User: My target is acetone carboxylase, possibly just one domain of it: MRFTCSRAGCADAATSAIRWRNPKIHSEDRRKTWLACDAHLEVLRDFLAARDFPLAVVPVSELDDAEDRDR

My starting nanobody, numbered sequentially along the chain, is: QVQLQESGGGLVQPGGSLRLSCAASGLSISNKWMSWYRQAPGKERELVATTYDDGGATQYADSVKGRFTISRDNAKNTVSLQMNSLKPEDTAVYYCNLAYDDYGRFAAYWGQGTQVTVSS

Predicted complex (target, then binder):
Amino acid sequence: MRFTCSRAGCADAATSAIRWRNPKIHSEDRRKTWLACDAHLEVLRDFLAARDFPLAVVPVSELDDAEDRDR
Amino acid sequence: QVQLQESGGGLVQPGGSLRLSCAASGLSISNKWMSWYRQAPGKERELVATTYDDGGATQYADSVKGRFTISRDNAKNTVSLQMNSLKPEDTAVYYCNLAYDDYGRFAAYWGQGTQVTVSS
């Protein structure tokens, strides 16, 4: 199973997953996932954090197949 | 092809006002995060103001609250930044940003920037 960075135009392997939601449109039990390579983790996380979107960062080794399919 | 074109920068005295504009082409700004960032010499680029389509998600950096107003016109595909009570520390290149979540992928586009200089 391979995880690819969510930054548009990036094909690098992701090492981190960012679980997030937009509280204006998502219920508290919904999660979206962005995947980040080392080079793009900060920019993706900071984009969400600057807008006060709830988020959590975990290593991709902790993801299961259901999260990968929901991407 | 997505392009963002900033305009409205210039030289202004402290206490003055400027209005920046950003015209987008190649993609509708509807349902997109539209933002202004700035970068002063020797500093990292920082978020100044951001807005989403419903207007209720508008946020400002603490340093500009009460002085700057972001607005968008989806019919003209433009976003603007009204900057009042300008201070020397507002001197920077200002960049327009368009971003969205494209089915699990983060897409972002940047303009080339417009210079704002606040000096007596």

How does it sit?

Reply: Every structure and binding effect here is computed from modelled interfaces, not measured. In the binder's CDR3, Phe106 rests against target Arg7, Trp34, Leu44 and Phe47, while Asp101 pairs with target Lys32. Binder Trp33 meets target Phe47 and Phe53, and binder Ser35, Thr50 and Gln59 gather around target Arg51.

User: Would G104M/R105S be a gain or a loss for binding? Gly104's backbone hydrogen-bonds to target Ser6, which Arg105 grazes.

Reply: A predicted loss. No reliable binding pose emerges, so neither substitution can be singled out.

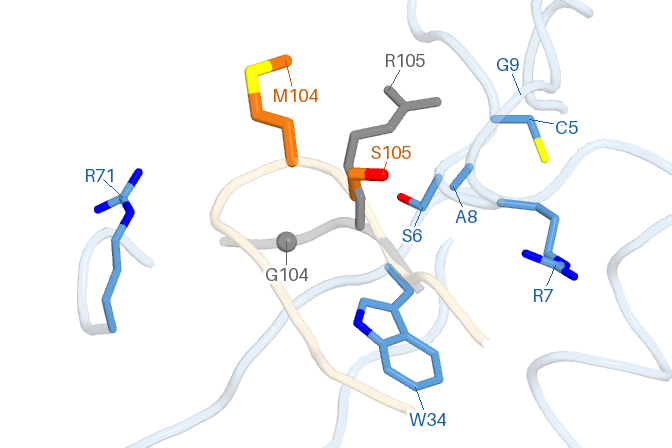
G104M/R105S, with old side chains gray, new ones orange, and target residues including Ser6, Arg7 and Trp34 blue. Throughout, dashed lines are the polar contacts of just the one model drawn; only those that persist from model to model count as bonds in the text.

User: Does S35R/R105E leave binding intact? Ser35, in CDR1, hydrogen-bonds to target Arg51, and Arg105 brushes target Ser6.

Reply: No, predicted binding is badly impaired, and the pose becomes uncertain. The new arginine may crowd and repel target Arg51, but the charge reversal at binder position 105 could also contribute.

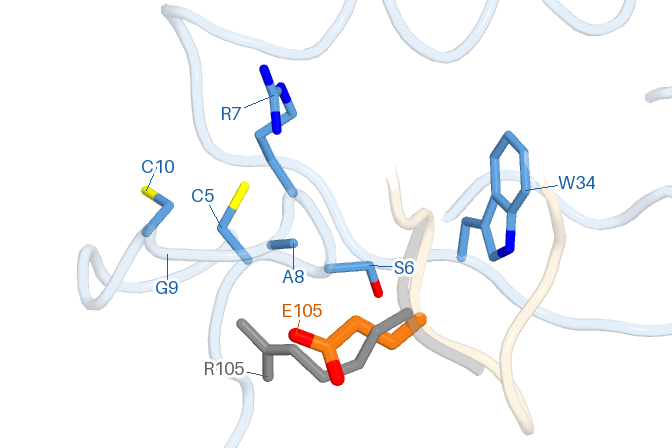
R105E beside target Cys5 through Cys10 and Trp34.

User: Identify the impact of F106H on binding strength. Besides its side-chain packing, Phe106 forms backbone hydrogen bonds with target Ser6 and Ala8.

Reply: Predicted strength decreases. Histidine keeps those bonds and still meets target Trp34, Leu44 and Phe47, but loses Arg7. Its smaller, more polar ring probably suits this hydrophobic pocket less well.

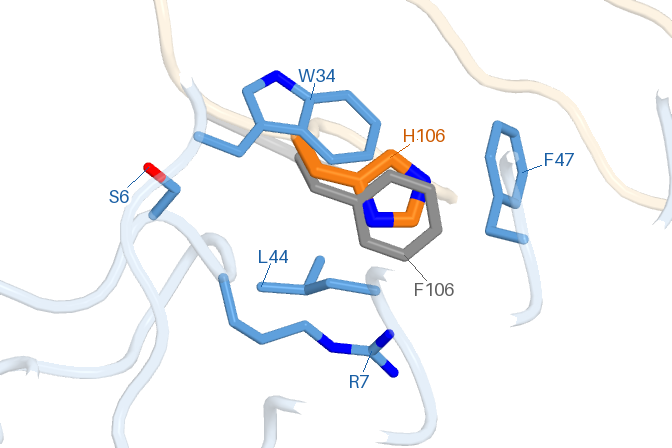
F106H among target Arg7, Trp34, Leu44 and Phe47.

User: Any binding benefit from N97G/F106Y? In CDR3, Asn97 grazes target Phe47, and Phe106 occupies that pocket.

Reply: None, it's a predicted liability, with no dependable pose. Tyrosine's hydroxyl may be hard to bury, or glycine may loosen the loop's base.

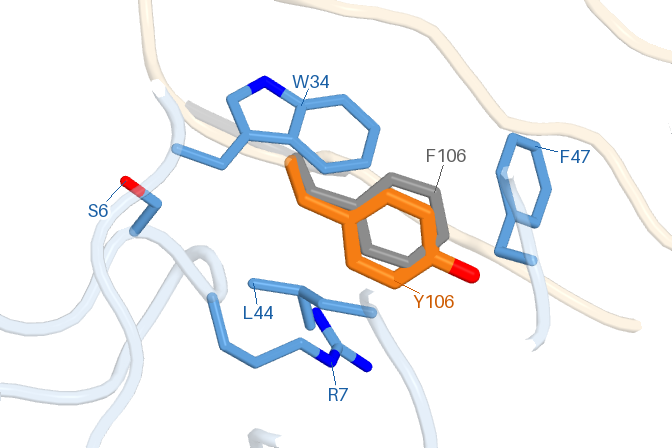
F106Y with target Trp34, Leu44 and Phe47.

User: Can I order Y100I without worrying about losing binding? Tyr100, in CDR3, has no consistent target contact.

Reply: Yes, binding is expected to hold steady. Isoleucine makes no lasting contact either, which probably explains the tolerance despite some shifted contacts elsewhere. The parent sequence keeps Tyr100.

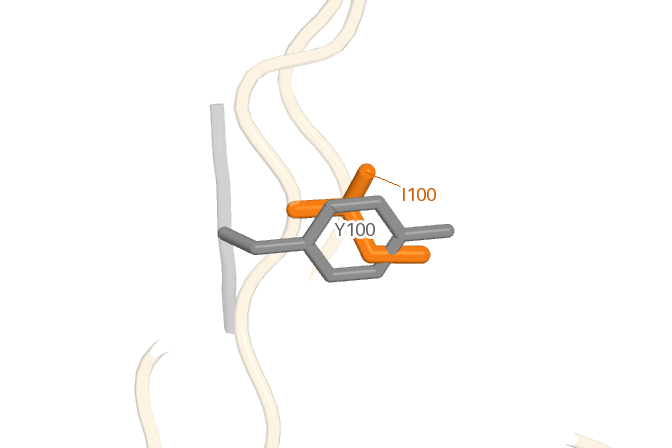
Y100I, with no target residue close enough to draw.

User: Would A108K be a gain or a loss? Ala108, in CDR3, lightly touches target Arg7.

Reply: A computed loss. The candidate has no convincing pose, but a long, positive side chain near target Arg7 could plausibly be repelled.

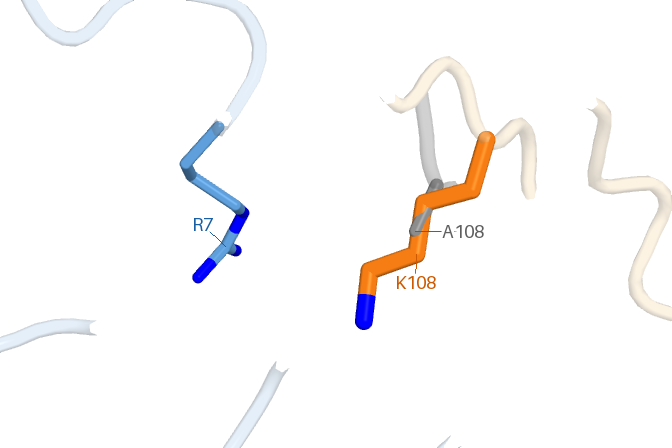
A108K beside target Arg7.

User: Does N31D/A107S leave binding intact? Asn31, in CDR1, has no stable contact, while Ala107, in CDR3, skims target Arg7 and Ala8.

Reply: Yes, and it improves predicted binding, so this becomes the parent sequence. Asp31 still lacks a regular partner and Ser107 skims the same residues. The contacts don't explain the gain, and neither substitution can take the credit alone.

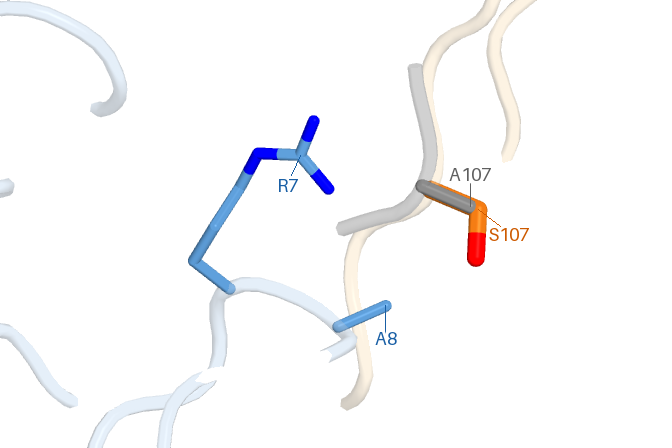
A107S beside target Arg7 and Ala8.

User: Identify the impact of F106P. Phe106 still fills the pocket and bonds to the backbone of target Ser6 and Ala8.

Reply: Predicted binding strength decreases sharply, and no trustworthy pose remains. Proline lacks both an aromatic ring and a backbone NH, so it probably disrupts packing and hydrogen bonding together.

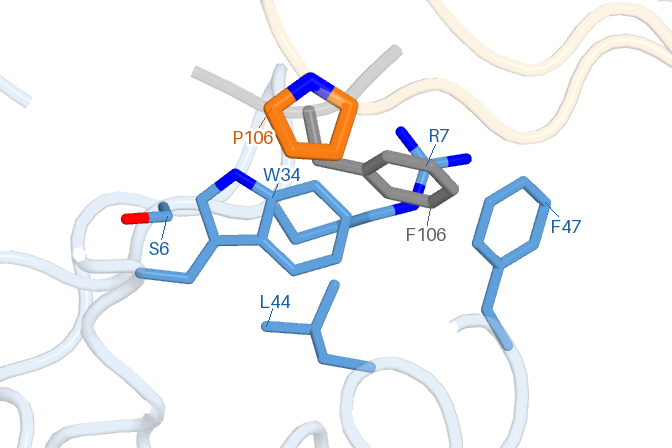
F106P laid onto the parent's pose, with target Ser6, Trp34, Leu44 and Phe47.

User: Any benefit from D101E? Asp101 forms a salt bridge with target Lys32, lies against target Trp20 and Trp34, and hydrogen-bonds to the latter.

Reply: No predicted benefit, no harm. Glutamate gives up the tryptophan contacts but keeps the salt bridge, suggesting that charge matters most here. Asp101 stays in the parent sequence.

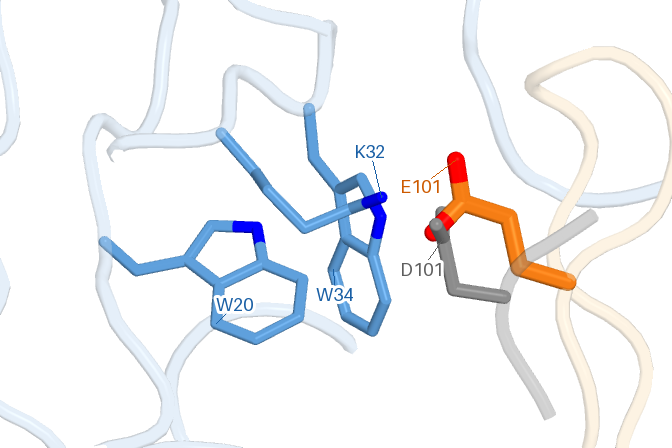
D101E with target Trp20, Lys32 and Trp34.

User: Can I order D101W without losing binding? It replaces the same partner of target Lys32.

Reply: No, binding is expected to drop. Tryptophan lies against target Ser6 and Trp34, but that packing apparently cannot make up for the missing salt bridge.

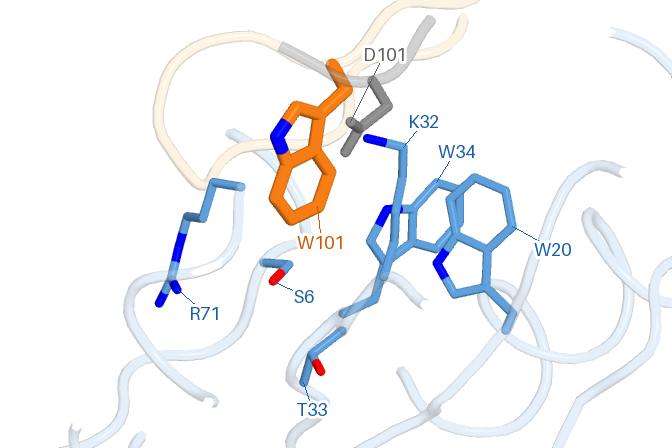
D101W with target Ser6, Trp20, Lys32 and Trp34.

User: Would Y52K/G104D be a gain or a loss? Tyr52, in CDR2, leans on target Lys24 and Phe53, and Gly104 bonds to target Ser6.

Reply: A large predicted loss. Lys52 holds no steady contact, while Asp104 loses the backbone bond and only brushes target Ser6 and Arg71. Lysine may be repelled by target Lys24, and aspartate may distort CDR3, but their effects can't be separated.

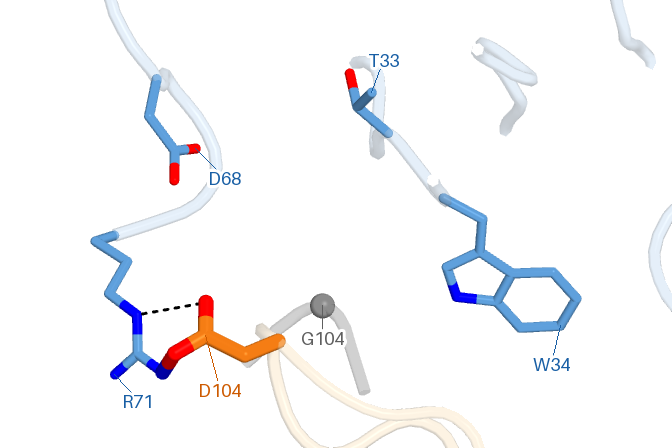
G104D near target Trp34, Asp68 and Arg71.

User: Does D101N leave binding intact? Asp101 engages target Trp20, Lys32 and Trp34.

Reply: No, it impairs modelled binding. Asparagine keeps the hydrogen bond to target Trp34 but loses the salt bridge and packing. Since it resembles aspartate in shape, and glutamate is tolerated, the missing negative charge is the likely cause.

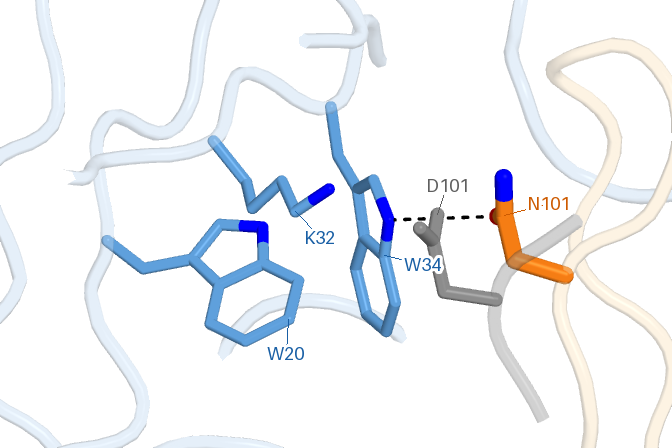
D101N with target Trp20, Lys32 and Trp34.

User: Identify the impact of F106L. Phe106 contacts target Arg7, Trp34, Leu44 and Phe47.

Reply: Computed binding strength falls steeply. Like histidine, leucine keeps the backbone bonds and most packing partners but loses target Arg7. Hydrophobicity alone seems insufficient, and the pocket may prefer a broad, flat ring, though the contacts don't fully explain so large a drop.

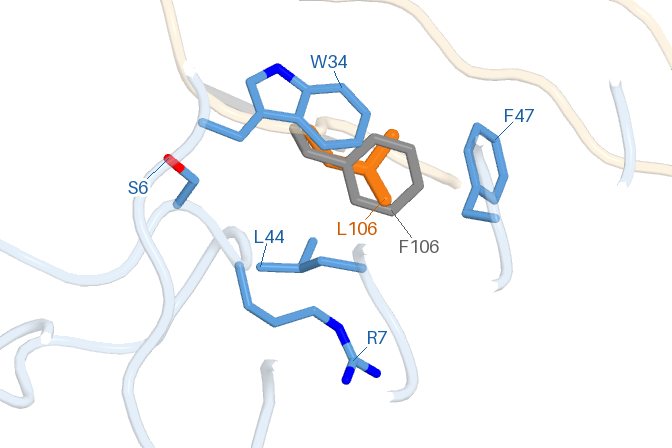
F106L among target Arg7, Trp34, Leu44 and Phe47.

User: Any benefit from Y52L? Tyr52 rests against target Lys24 and Phe53.

Reply: Yes, a large predicted benefit, and it joins the parent sequence. Leu52 keeps both partners, adds packing against target Arg51 and makes a backbone hydrogen bond to target Asn22, although binder Gln59 loses its bond to target Asp52. A compact, nonpolar side chain may let CDR2 settle closer.

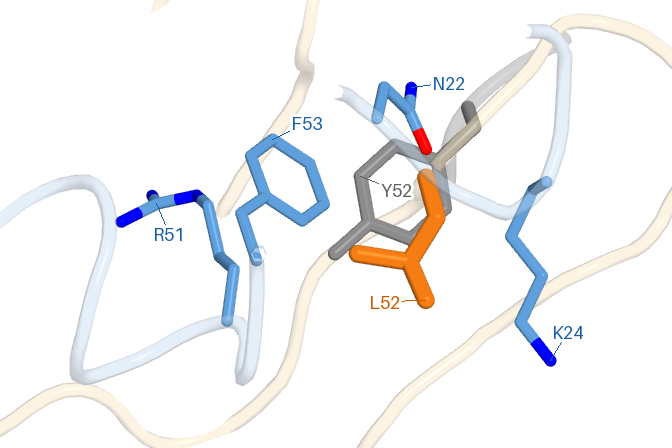
Y52L with target Asn22, Lys24, Arg51 and Phe53.

User: Can I order D101G/S107H without losing binding? Asp101 meets target Lys32, Trp20 and Trp34, while Ser107 skims target Arg7 and Ala8.

Reply: No, binding is predicted to drop heavily, and the pose is unresolved. Removing the charge fits the earlier losses at binder position 101, though glycine's flexibility or histidine's bulk may contribute.

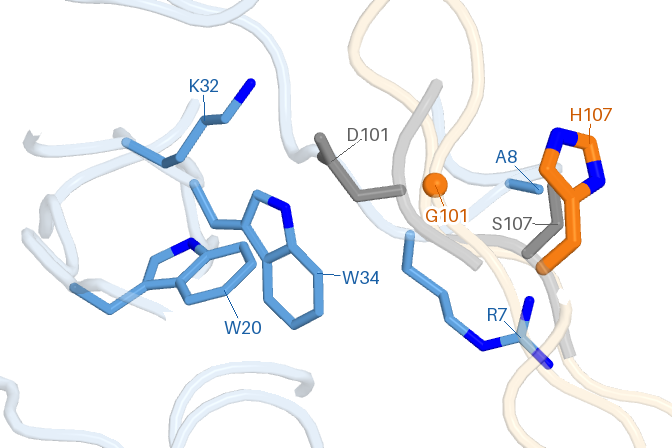
D101G/S107H with target Arg7, Ala8, Trp20, Lys32 and Trp34.

User: Would R105N be a gain or a loss? In the current parent sequence, Arg105 lies against target Ala8.

Reply: A large computed loss. Asparagine gives up that contact and only grazes target Ser6. Arginine's reach may help it cover this target loop, although the contact change is modest for such an effect.

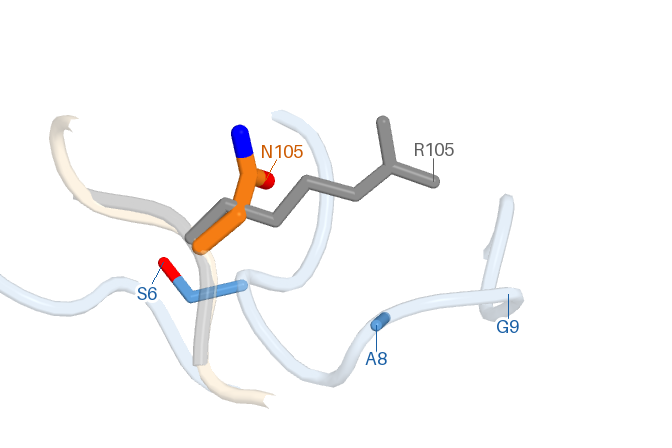
R105N beside target Ser6, Ala8 and Gly9.

User: Does G104F leave binding intact? Gly104 contributes its backbone hydrogen bond to target Ser6.

Reply: No, it severely impairs predicted binding. The bond survives, so the contacts don't explain the result. The loop may need a backbone shape that glycine adopts more easily, or lack room for a bulky side chain.

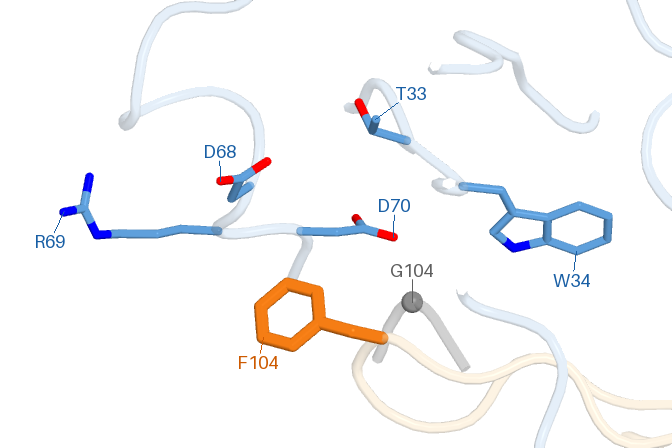
G104F near target Thr33, Trp34 and Asp68 through Asp70.

User: Which design comes out best, and what does this target want?

Reply: The best carries N31D/Y52L/A107S, with a confidently modelled interface and far better predicted binding than the start: QVQLQESGGGLVQPGGSLRLSCAASGLSISDKWMSWYRQAPGKERELVATTLDDGGATQYADSVKGRFTISRDNAKNTVSLQMNSLKPEDTAVYYCNLAYDDYGRFSAYWGQGTQVTVSS

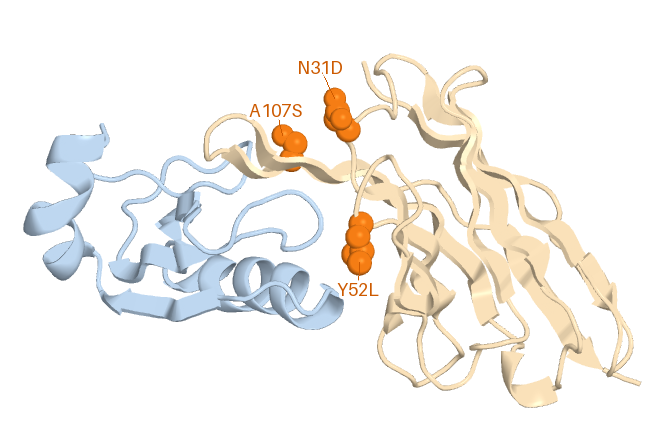
The final complex, with the target pale blue, the binder pale orange and the N31D/Y52L/A107S side chains as orange spheres.

The predictions favor a CDR3 with phenylalanine at 106, set against target Trp34, Leu44 and Phe47 with its backbone bonded to target Ser6 and Ala8. They also favor a negative charge at 101 facing target Lys32, glycine at 104 and arginine at 105. In CDR2, they prefer a compact, hydrophobic leucine at 52, against target Lys24, Arg51 and Phe53.

Binder Trp33 covers the target's aromatic patch, and binder Ser35 and Tyr37 hydrogen-bond to target Arg51, though no candidate tests these individually. Binder Asp31 and Ser107 are supported only as a pair, and position 100 tolerates isoleucine.

The predictions argue against replacing the binder's Phe106, neutralizing position 101, adding bulk at 104, shortening 105 to asparagine, or putting lysine at 108 beside target Arg7.